Student: The target is bacterial ureidoglycolate hydrolase: MPSSNNPLTLKPAPLAADAFAPFGQVITARADGERFGPQDAQLDLGQGTPRFYIMRLSARALEIPRITRHRRVTQCLASVGGKDWWLVVAPPGDTPTVDDIRAFTVPGDVAVKLHVGTWHAGPYFAGDSASFFNLELADTNQVDHDNLDLMDEFGCGLRLAPASEG

The starting design is a 66-residue minibinder: QRYISVYNMTVEEARELVEEMARRITPADLRRARELLDEMEEAFPGSMGYDNLVQQLEAILNRAQQ

Modelled complex:
């Protein structure tokens, strides 16, 4: 693949459960009396001590130089304060191709669960900063991350092009 | 011209690179780069927060080179 400084463009799609299914599950509001069942996010938290915290991020360019996966946990993410945001994903597997990568607009009133091994980049967002609820394991950041450098693998990075102007 | 990545550097190595490039970096960007490095020292490499800080630092370094 030829080397290039021009990143390929991803236009985020609206988050939808069927489109997101290869990467994870969408977590939407449900009646308090509903029982746990298959429509709930199916979590795998058993390989460590769960950690649930609020992660504050400052703004970055809407470019994707790398994607990351976690192999021991189903990570969950949601914005604080109803803020819409963007997530880049690829399915589990050792060698995603550029055609496997998708971007989604995540509404501020839902959360996402990533399958074990789902590749991801983000959260991305508009404005100067944003905060996110983050569910993972206590040691995820220390011992449970694989990274894939998109310039090395594809000869270019990716860029997010949200429909923010229109 | 070559893309500068600091992802696989230690924070110390990235700080050394920033100081090597300091004359090519605007004063405002240099102040921001040093703040990012300080925050990276408090983050775990490979975490979402760390990756975010690295990407911001890389943007500064890449716009400083021609």
């Amino acid at each position: 693949m030829p080397s290039s400084n021009n990143p390929l463009t991803l236009k985020p799609a609206p988050l939808a459960a069927d489109a997101f299914a290869p990467f994870g599950q969408v977590i939407t509001a449900r009646a308090d009396g509903e029982r746990f069942g298959p429509q709930d996010a199916q979590l795998d938290l058993g390989q460590g001590t769960p950690r649930f915290y609020i992660m504050r991020l400052s703004a970055r360019a809407l470019e994707i130089p790398r994607i990351t996966r976690h192999r021991r946990v189903t990570q969950c993410l949601a914005s604080v304060g109803g803020k819409d945001w963007w997530l880049v994903v690829a399915p589990p597997g050792d060698t995603p191709t550029v055609d496997d990568i998708r971007a989604f607009t995540v509404p501020g009133d839902v959360a996402v669960k990533l399958h074990v091994g789902t590749w991801h980049a983000g959260p991305y967002f508009a404005g100067d900063s944003a905060s996110f609820f983050n569910l993972e394991l206590a040691d995820t950041n220390q011992v449970d991350h694989d990274n894939l450098d998109l310039m090395d693998e594809f000869g270019c990075g990716l860029r997010l092009a949200p429909a923010s102007e229109g | 011209q070559r893309y500068i990545s600091v992802y696989n550097m230690t924070v110390e190595e990235a700080r050394e690179l920033v100081e090597e490039m300091a004359r090519r970096i605007t004063p405002a960007d240099l102040r921001r780069a040093r703040e990012l490095l300080d925050e990276m020292e408090e983050a775990f490499p490979g975490s979402m927060g760390y990756d975010n800080l690295v990407q911001q630092l890389e943007a500064i370094l890449n716009r400083a080179q021609q």

What is the site like?

Tutor: It combines a hydrophobic patch (target M55, L57, L77, P123), the positively charged R60 and R66, and a polar stretch around N141. The binder meets it mainly with helix 3 and the preceding loop. All structures and outcomes here are predicted, not measured.

Student: Round 1 is P45D+M48R. The binder's P45 backbone hydrogen-bonds to target H145, and M48, in helix 3, nestles against target M55, Q75, L77, H120 and P123. What happens?

Tutor: Predicted affinity is far lower, and no reliable pose emerges. The largely hydrophobic patch probably resists arginine's charge, though losing proline's rigidity may also matter.

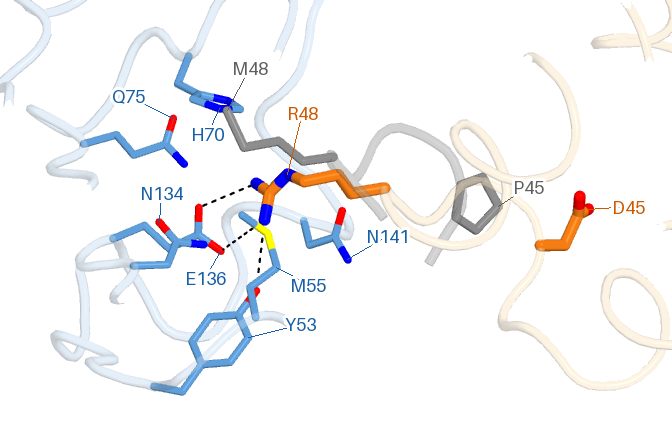
P45D+M48R near target M55, Q75 and N141, with old side chains gray, new ones orange and target residues blue. In every panel, a dashed line is a polar contact in that particular model; a bond that most other predictions lack is treated as absent in the text.

Student: Round 2 tries S5R+Q55R. Loop residue S5 grazes target R66, while Q55, in helix 3, touches target P65 and hydrogen-bonds to R60 and the A61 and E63 backbone.

Tutor: The modelled interaction gets much weaker, with no dependable placement. The added arginines may be repelled by the target's own.

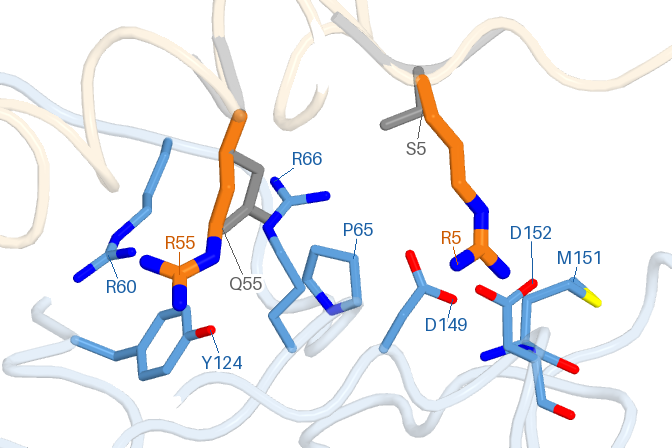
S5R+Q55R overlaid on the earlier pose, near target R60, R66 and D149.

Student: And round 3, Y7G+F44I? Both sit in loops: Y7 leans on target R66 and hydrogen-bonds to N147, and F44 rests against target N141 and Q142.

Tutor: It is inferior by the score. Glycine makes no lasting contact, and I44 keeps only target Q142. Losing the tyrosine's ring and hydrogen bond is a plausible cause, but is not isolated.

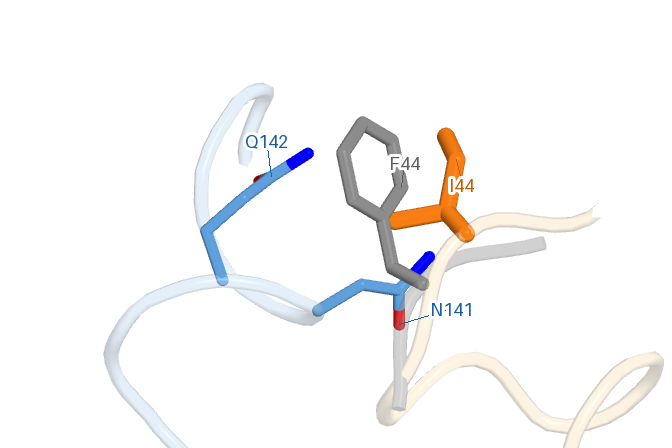
F44I beside target N141 and Q142.

Student: Round 4 is G46L+Q55R. Loop residue G46 skims target T68 and H145, and Q55 has its hydrogen bonds around target R60.

Tutor: This is predicted to destabilize the complex severely, leaving the pose uncertain. Charge repulsion is again a suspect, and leucine may strain the loop.

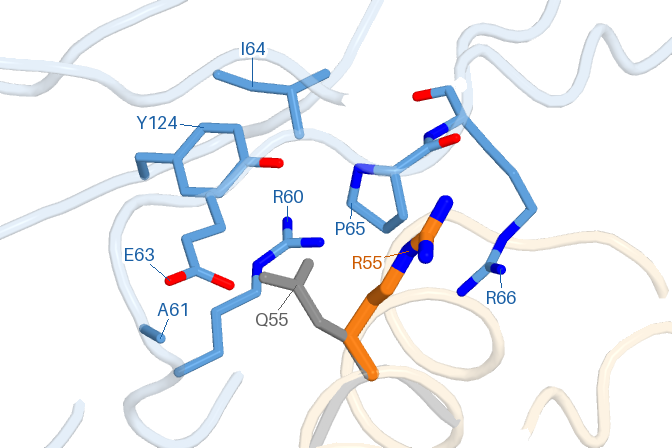
Q55R overlaid on the earlier pose, near target R60, P65 and R66.

Student: What about M48S+Q56H in round 5? M48 covers the hydrophobic patch; Q56, in helix 3, hydrogen-bonds to target S58 and A59 and touches R60.

Tutor: Predicted affinity is much lower, without a trustworthy pose. Serine is probably too small for the patch, and histidine may miss glutamine's hydrogen bonds.

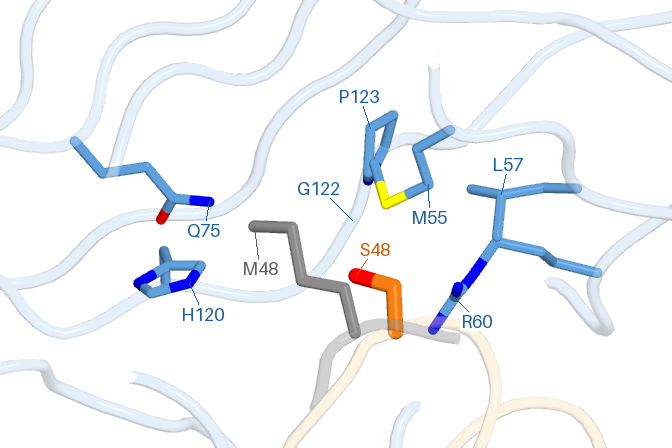
M48S near target M55, H120 and P123.

Student: Round 6 brings D51E+Q55S. D51, in helix 3, hydrogen-bonds to target T68, and Q55 to target R60 and nearby backbone.

Tutor: The modelled interaction gets stronger, and this becomes the incumbent. E51 lies against target R66 and forms a salt bridge with it. S55 makes only glancing contact, and binder P45 loses its hydrogen bond. Glutamate's extra reach may outweigh those losses, although neither replacement is tested alone.

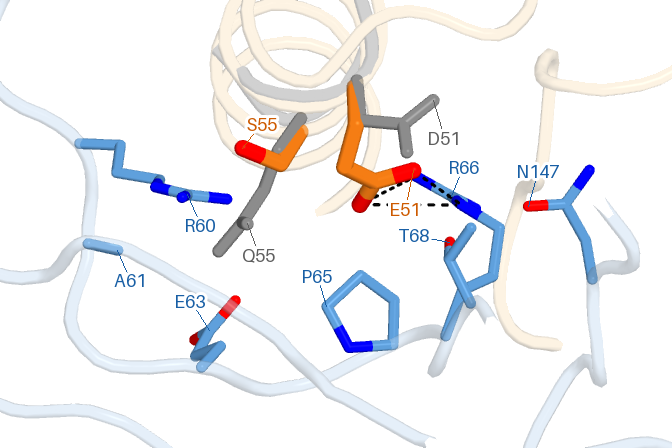
D51E+Q55S near target R60, R66 and T68.

Student: Round 7 applies M48E+Q56R to that incumbent. M48 now touches target M55, L77 and P123, and Q56 still meets target S58, A59 and R60.

Tutor: By the score it is far inferior, and its placement is unresolved. Both new charges seem ill suited, one in the hydrophobic patch and one beside target R60.

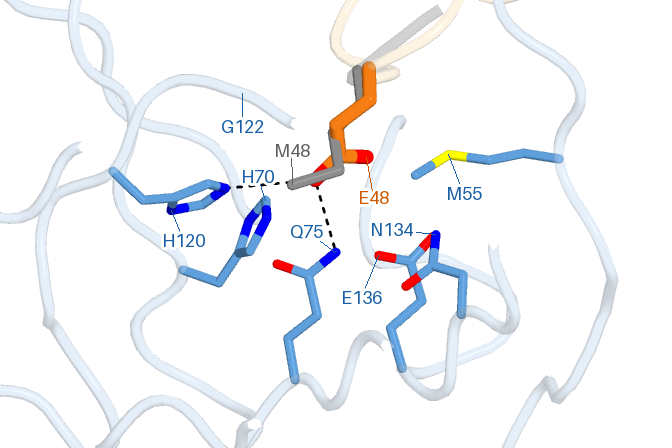
M48E near target M55, Q75 and E136.

Student: In round 8, S5N+M48E changes the same methionine, plus a serine that brushes target R66 and D149.

Tutor: Predicted affinity is again far lower. N5 of the binder hydrogen-bonds to target D149, and E48 to target Q75 and H120. But E48 loses target L77 and P123 and approaches the negative E136, which probably costs more than those bonds repay.

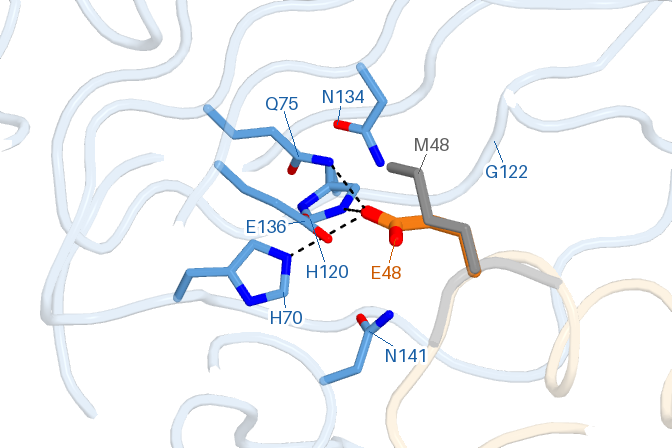
M48E near target Q75, H120 and E136.

Student: Round 9 is M48E+S55E, with M48 on its patch and S55 lightly touching target R60, P65 and R66.

Tutor: The modelled interaction gets far weaker, even though E55 gains a salt bridge to target R60 and a hydrogen bond to Y124. E48 again lacks target L77 and P123. Its poor showing with different partners suggests that this position needs a nonpolar side chain.

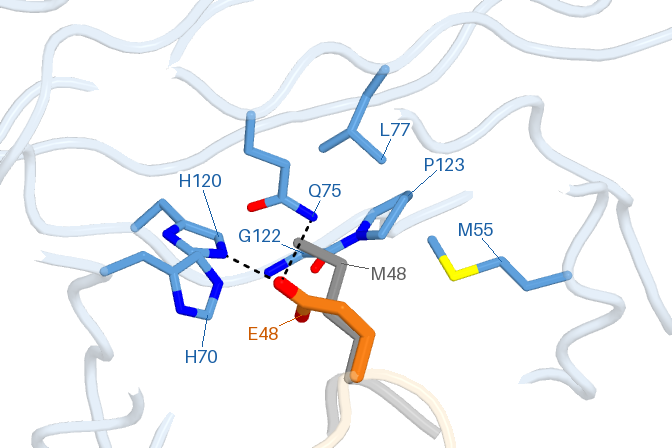
M48E near target M55, L77 and H120.

Student: How does S47T+V54I fare in round 10? Loop residue S47 rests on target N141, and V54, in helix 3, just reaches target R66.

Tutor: It is predicted to destabilize the complex greatly. Both keep their contacts, but binder F44 loses target N141 and Q142, and E51 no longer lies against target R66. The extra bulk may shift the fit.

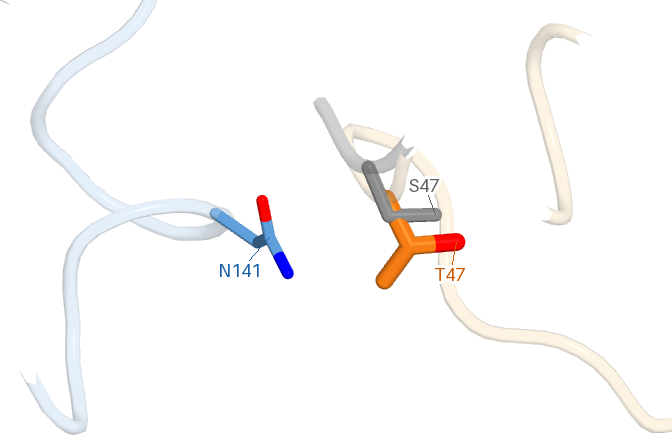
S47T beside target N141.

Student: Round 11 tries G46S+N52S. G46 grazes target N141 and H145; N52, in helix 3, contacts target L57 and R60 and hydrogen-bonds to the S58 backbone.

Tutor: Predicted affinity is much lower. S46 gains a hydrogen bond to target H145, while S52 keeps the backbone bond but loses the packing. Binder R32, S47 and E51 also lose contacts, so the shorter side chain or altered loop may unsettle the interface.

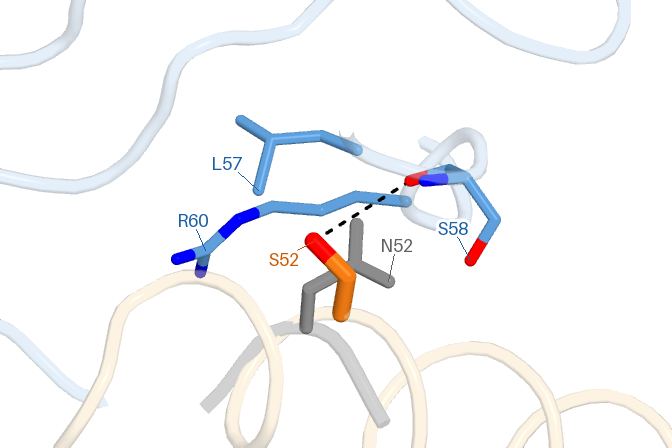
N52S near target L57, S58 and R60.

Student: Round 12 is F44V+N62Q. F44 lies against target N141 and Q142, and N62, in helix 3, has no consistent partner.

Tutor: Predicted affinity is higher, so both replacements join the incumbent. V44 keeps the same partners, Q62 still has none, and binder Y3 gains packing and a hydrogen bond with target D149. Valine may fit the polar stretch more easily, but the contacts do not settle the cause.

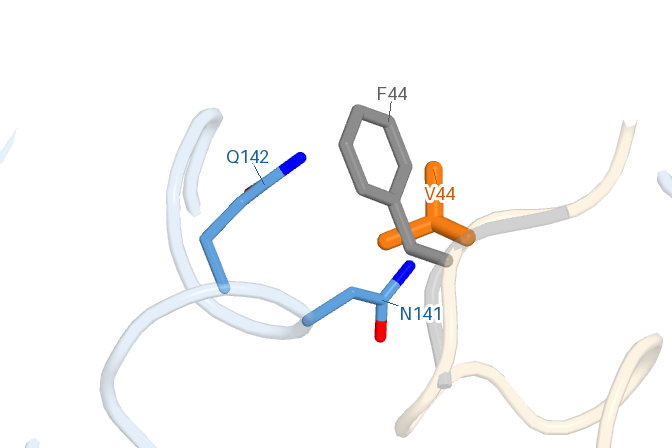
F44V beside target N141 and Q142.

Student: And E51D+Q56R in round 13? E51 pairs with target R66, and Q56 hydrogen-bonds to target S58 and A59.

Tutor: That is far inferior by the score. D51 forms salt bridges with target R60 and R66, but R56 merely rests against target R60. The lost hydrogen bonds, including binder R32's to target S58, are the likelier cause.

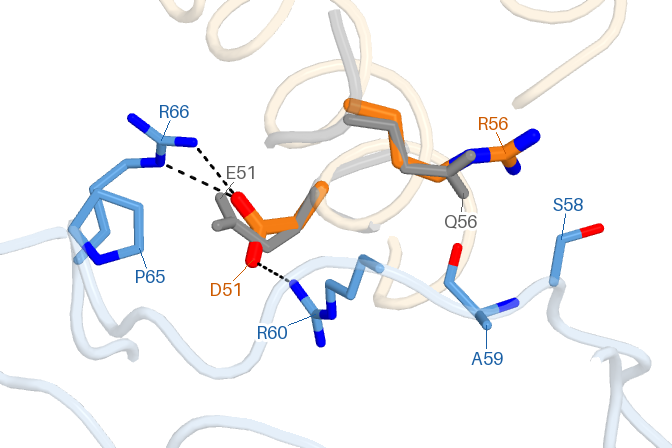
E51D+Q56R near target S58, R60 and R66.

Student: Round 14, E51M+E58D, changes two helix 3 glutamates that form salt bridges with target R66.

Tutor: The modelled interaction gets much weaker, and no convincing pose remains. Methionine removes a charge and aspartate shortens the reach, presumably loosening the hold on that arginine.

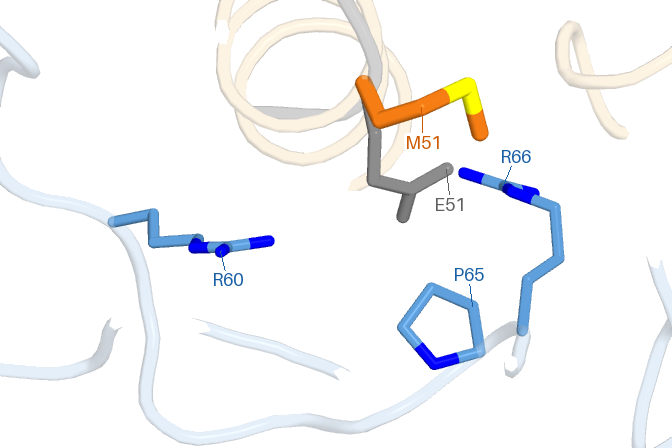
E51M overlaid on the earlier pose, near target R60, P65 and R66.

Student: Round 15 is E51K+Q56F, at the salt bridge to target R66 and the hydrogen bonds to target S58 and A59.

Tutor: The pair is predicted to destabilize the complex sharply, with no reliable arrangement. Lysine would face a like charge, and phenylalanine's ring cannot supply those bonds.

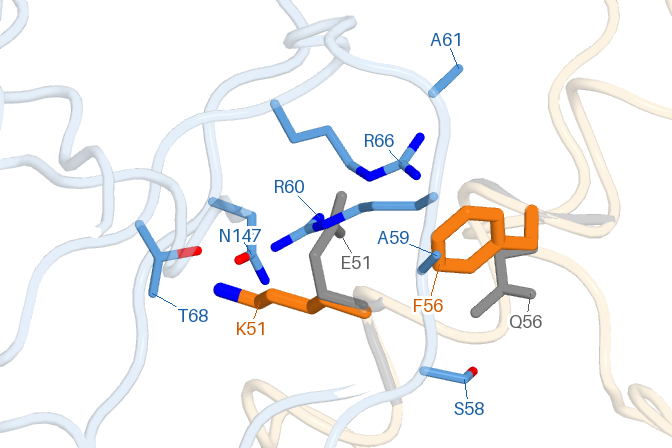
E51K+Q56F overlaid on the earlier pose, near target S58, A59 and R66.

Student: What of round 16, G46N+S55Q? G46 skims target N141 and H145, and S55 target R60, P65 and R66.

Tutor: Predicted affinity is lower. N46 hydrogen-bonds to target N141 and H145, and Q55 regains its original bonds. However, V44 loses target Q142 and S47 loses target N141, suggesting that replacing glycine disturbs the loop.

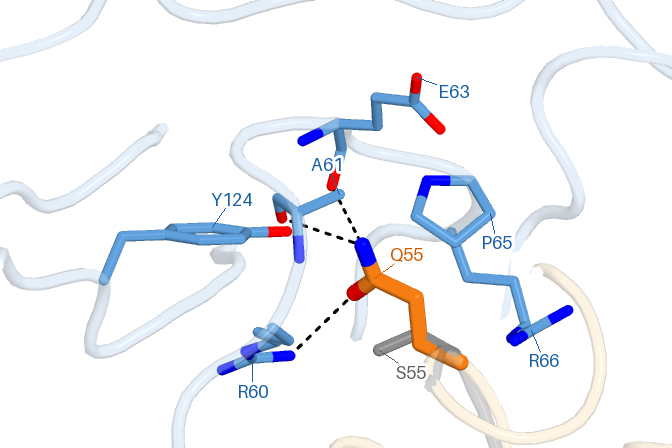
S55Q near target R60, A61 and E63.

Student: Round 17 tries S47T+E51A. S47 touches target N141, and E51 pairs with target R66.

Tutor: It is far inferior by the score, with no settled pose. Alanine cannot form the salt bridge, and threonine may crowd the loop.

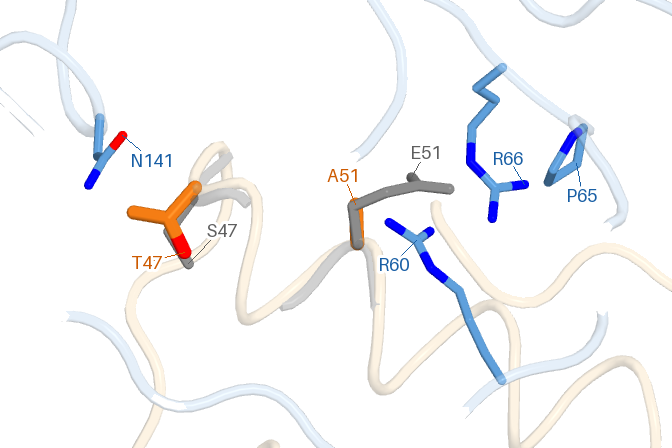
S47T+E51A overlaid on the earlier pose, near target R66 and N141.

Student: Which design is best overall?

Tutor: The round 12 incumbent, carrying F44V+D51E+Q55S+N62Q. It is far superior to the start by the score, and its interface is predicted with confidence.

Its sequence is: QRYISVYNMTVEEARELVEEMARRITPADLRRARELLDEMEEAVPGSMGYENLVSQLEAILQRAQQ

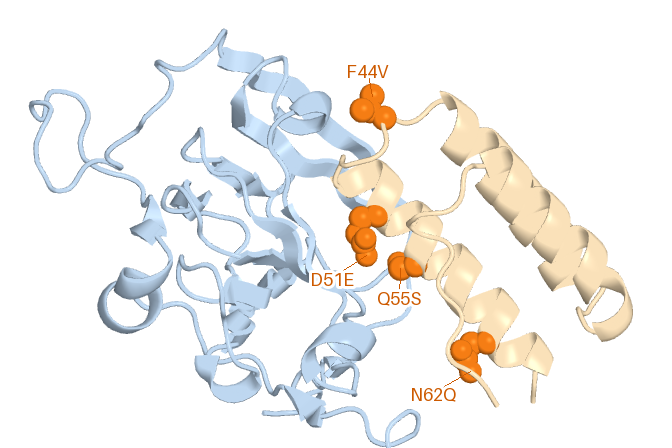
The final complex, with the target pale blue, the binder pale orange and changed side chains as orange spheres.

Student: So what does this target want from a binder?

Tutor: The predictions favor nonpolar M48 on the hydrophobic patch, glutamates at binder positions 51 and 58 facing target R66, and the amides N52 and Q56 along target L57 to R60. They also favor a loop with compact V44, G46 and S47 beside target N141, and tyrosines at binder positions 3 and 7 reaching target D149 and N147. Serine suffices at binder position 55.

They disfavor charged or small polar residues at binder position 48, positive charge at 51, 55 or 56, and extra bulk at 46 or 47. Because replacements come in pairs, these preferences are inferences, but new hydrogen bonds repeatedly fail to compensate when existing packing is lost.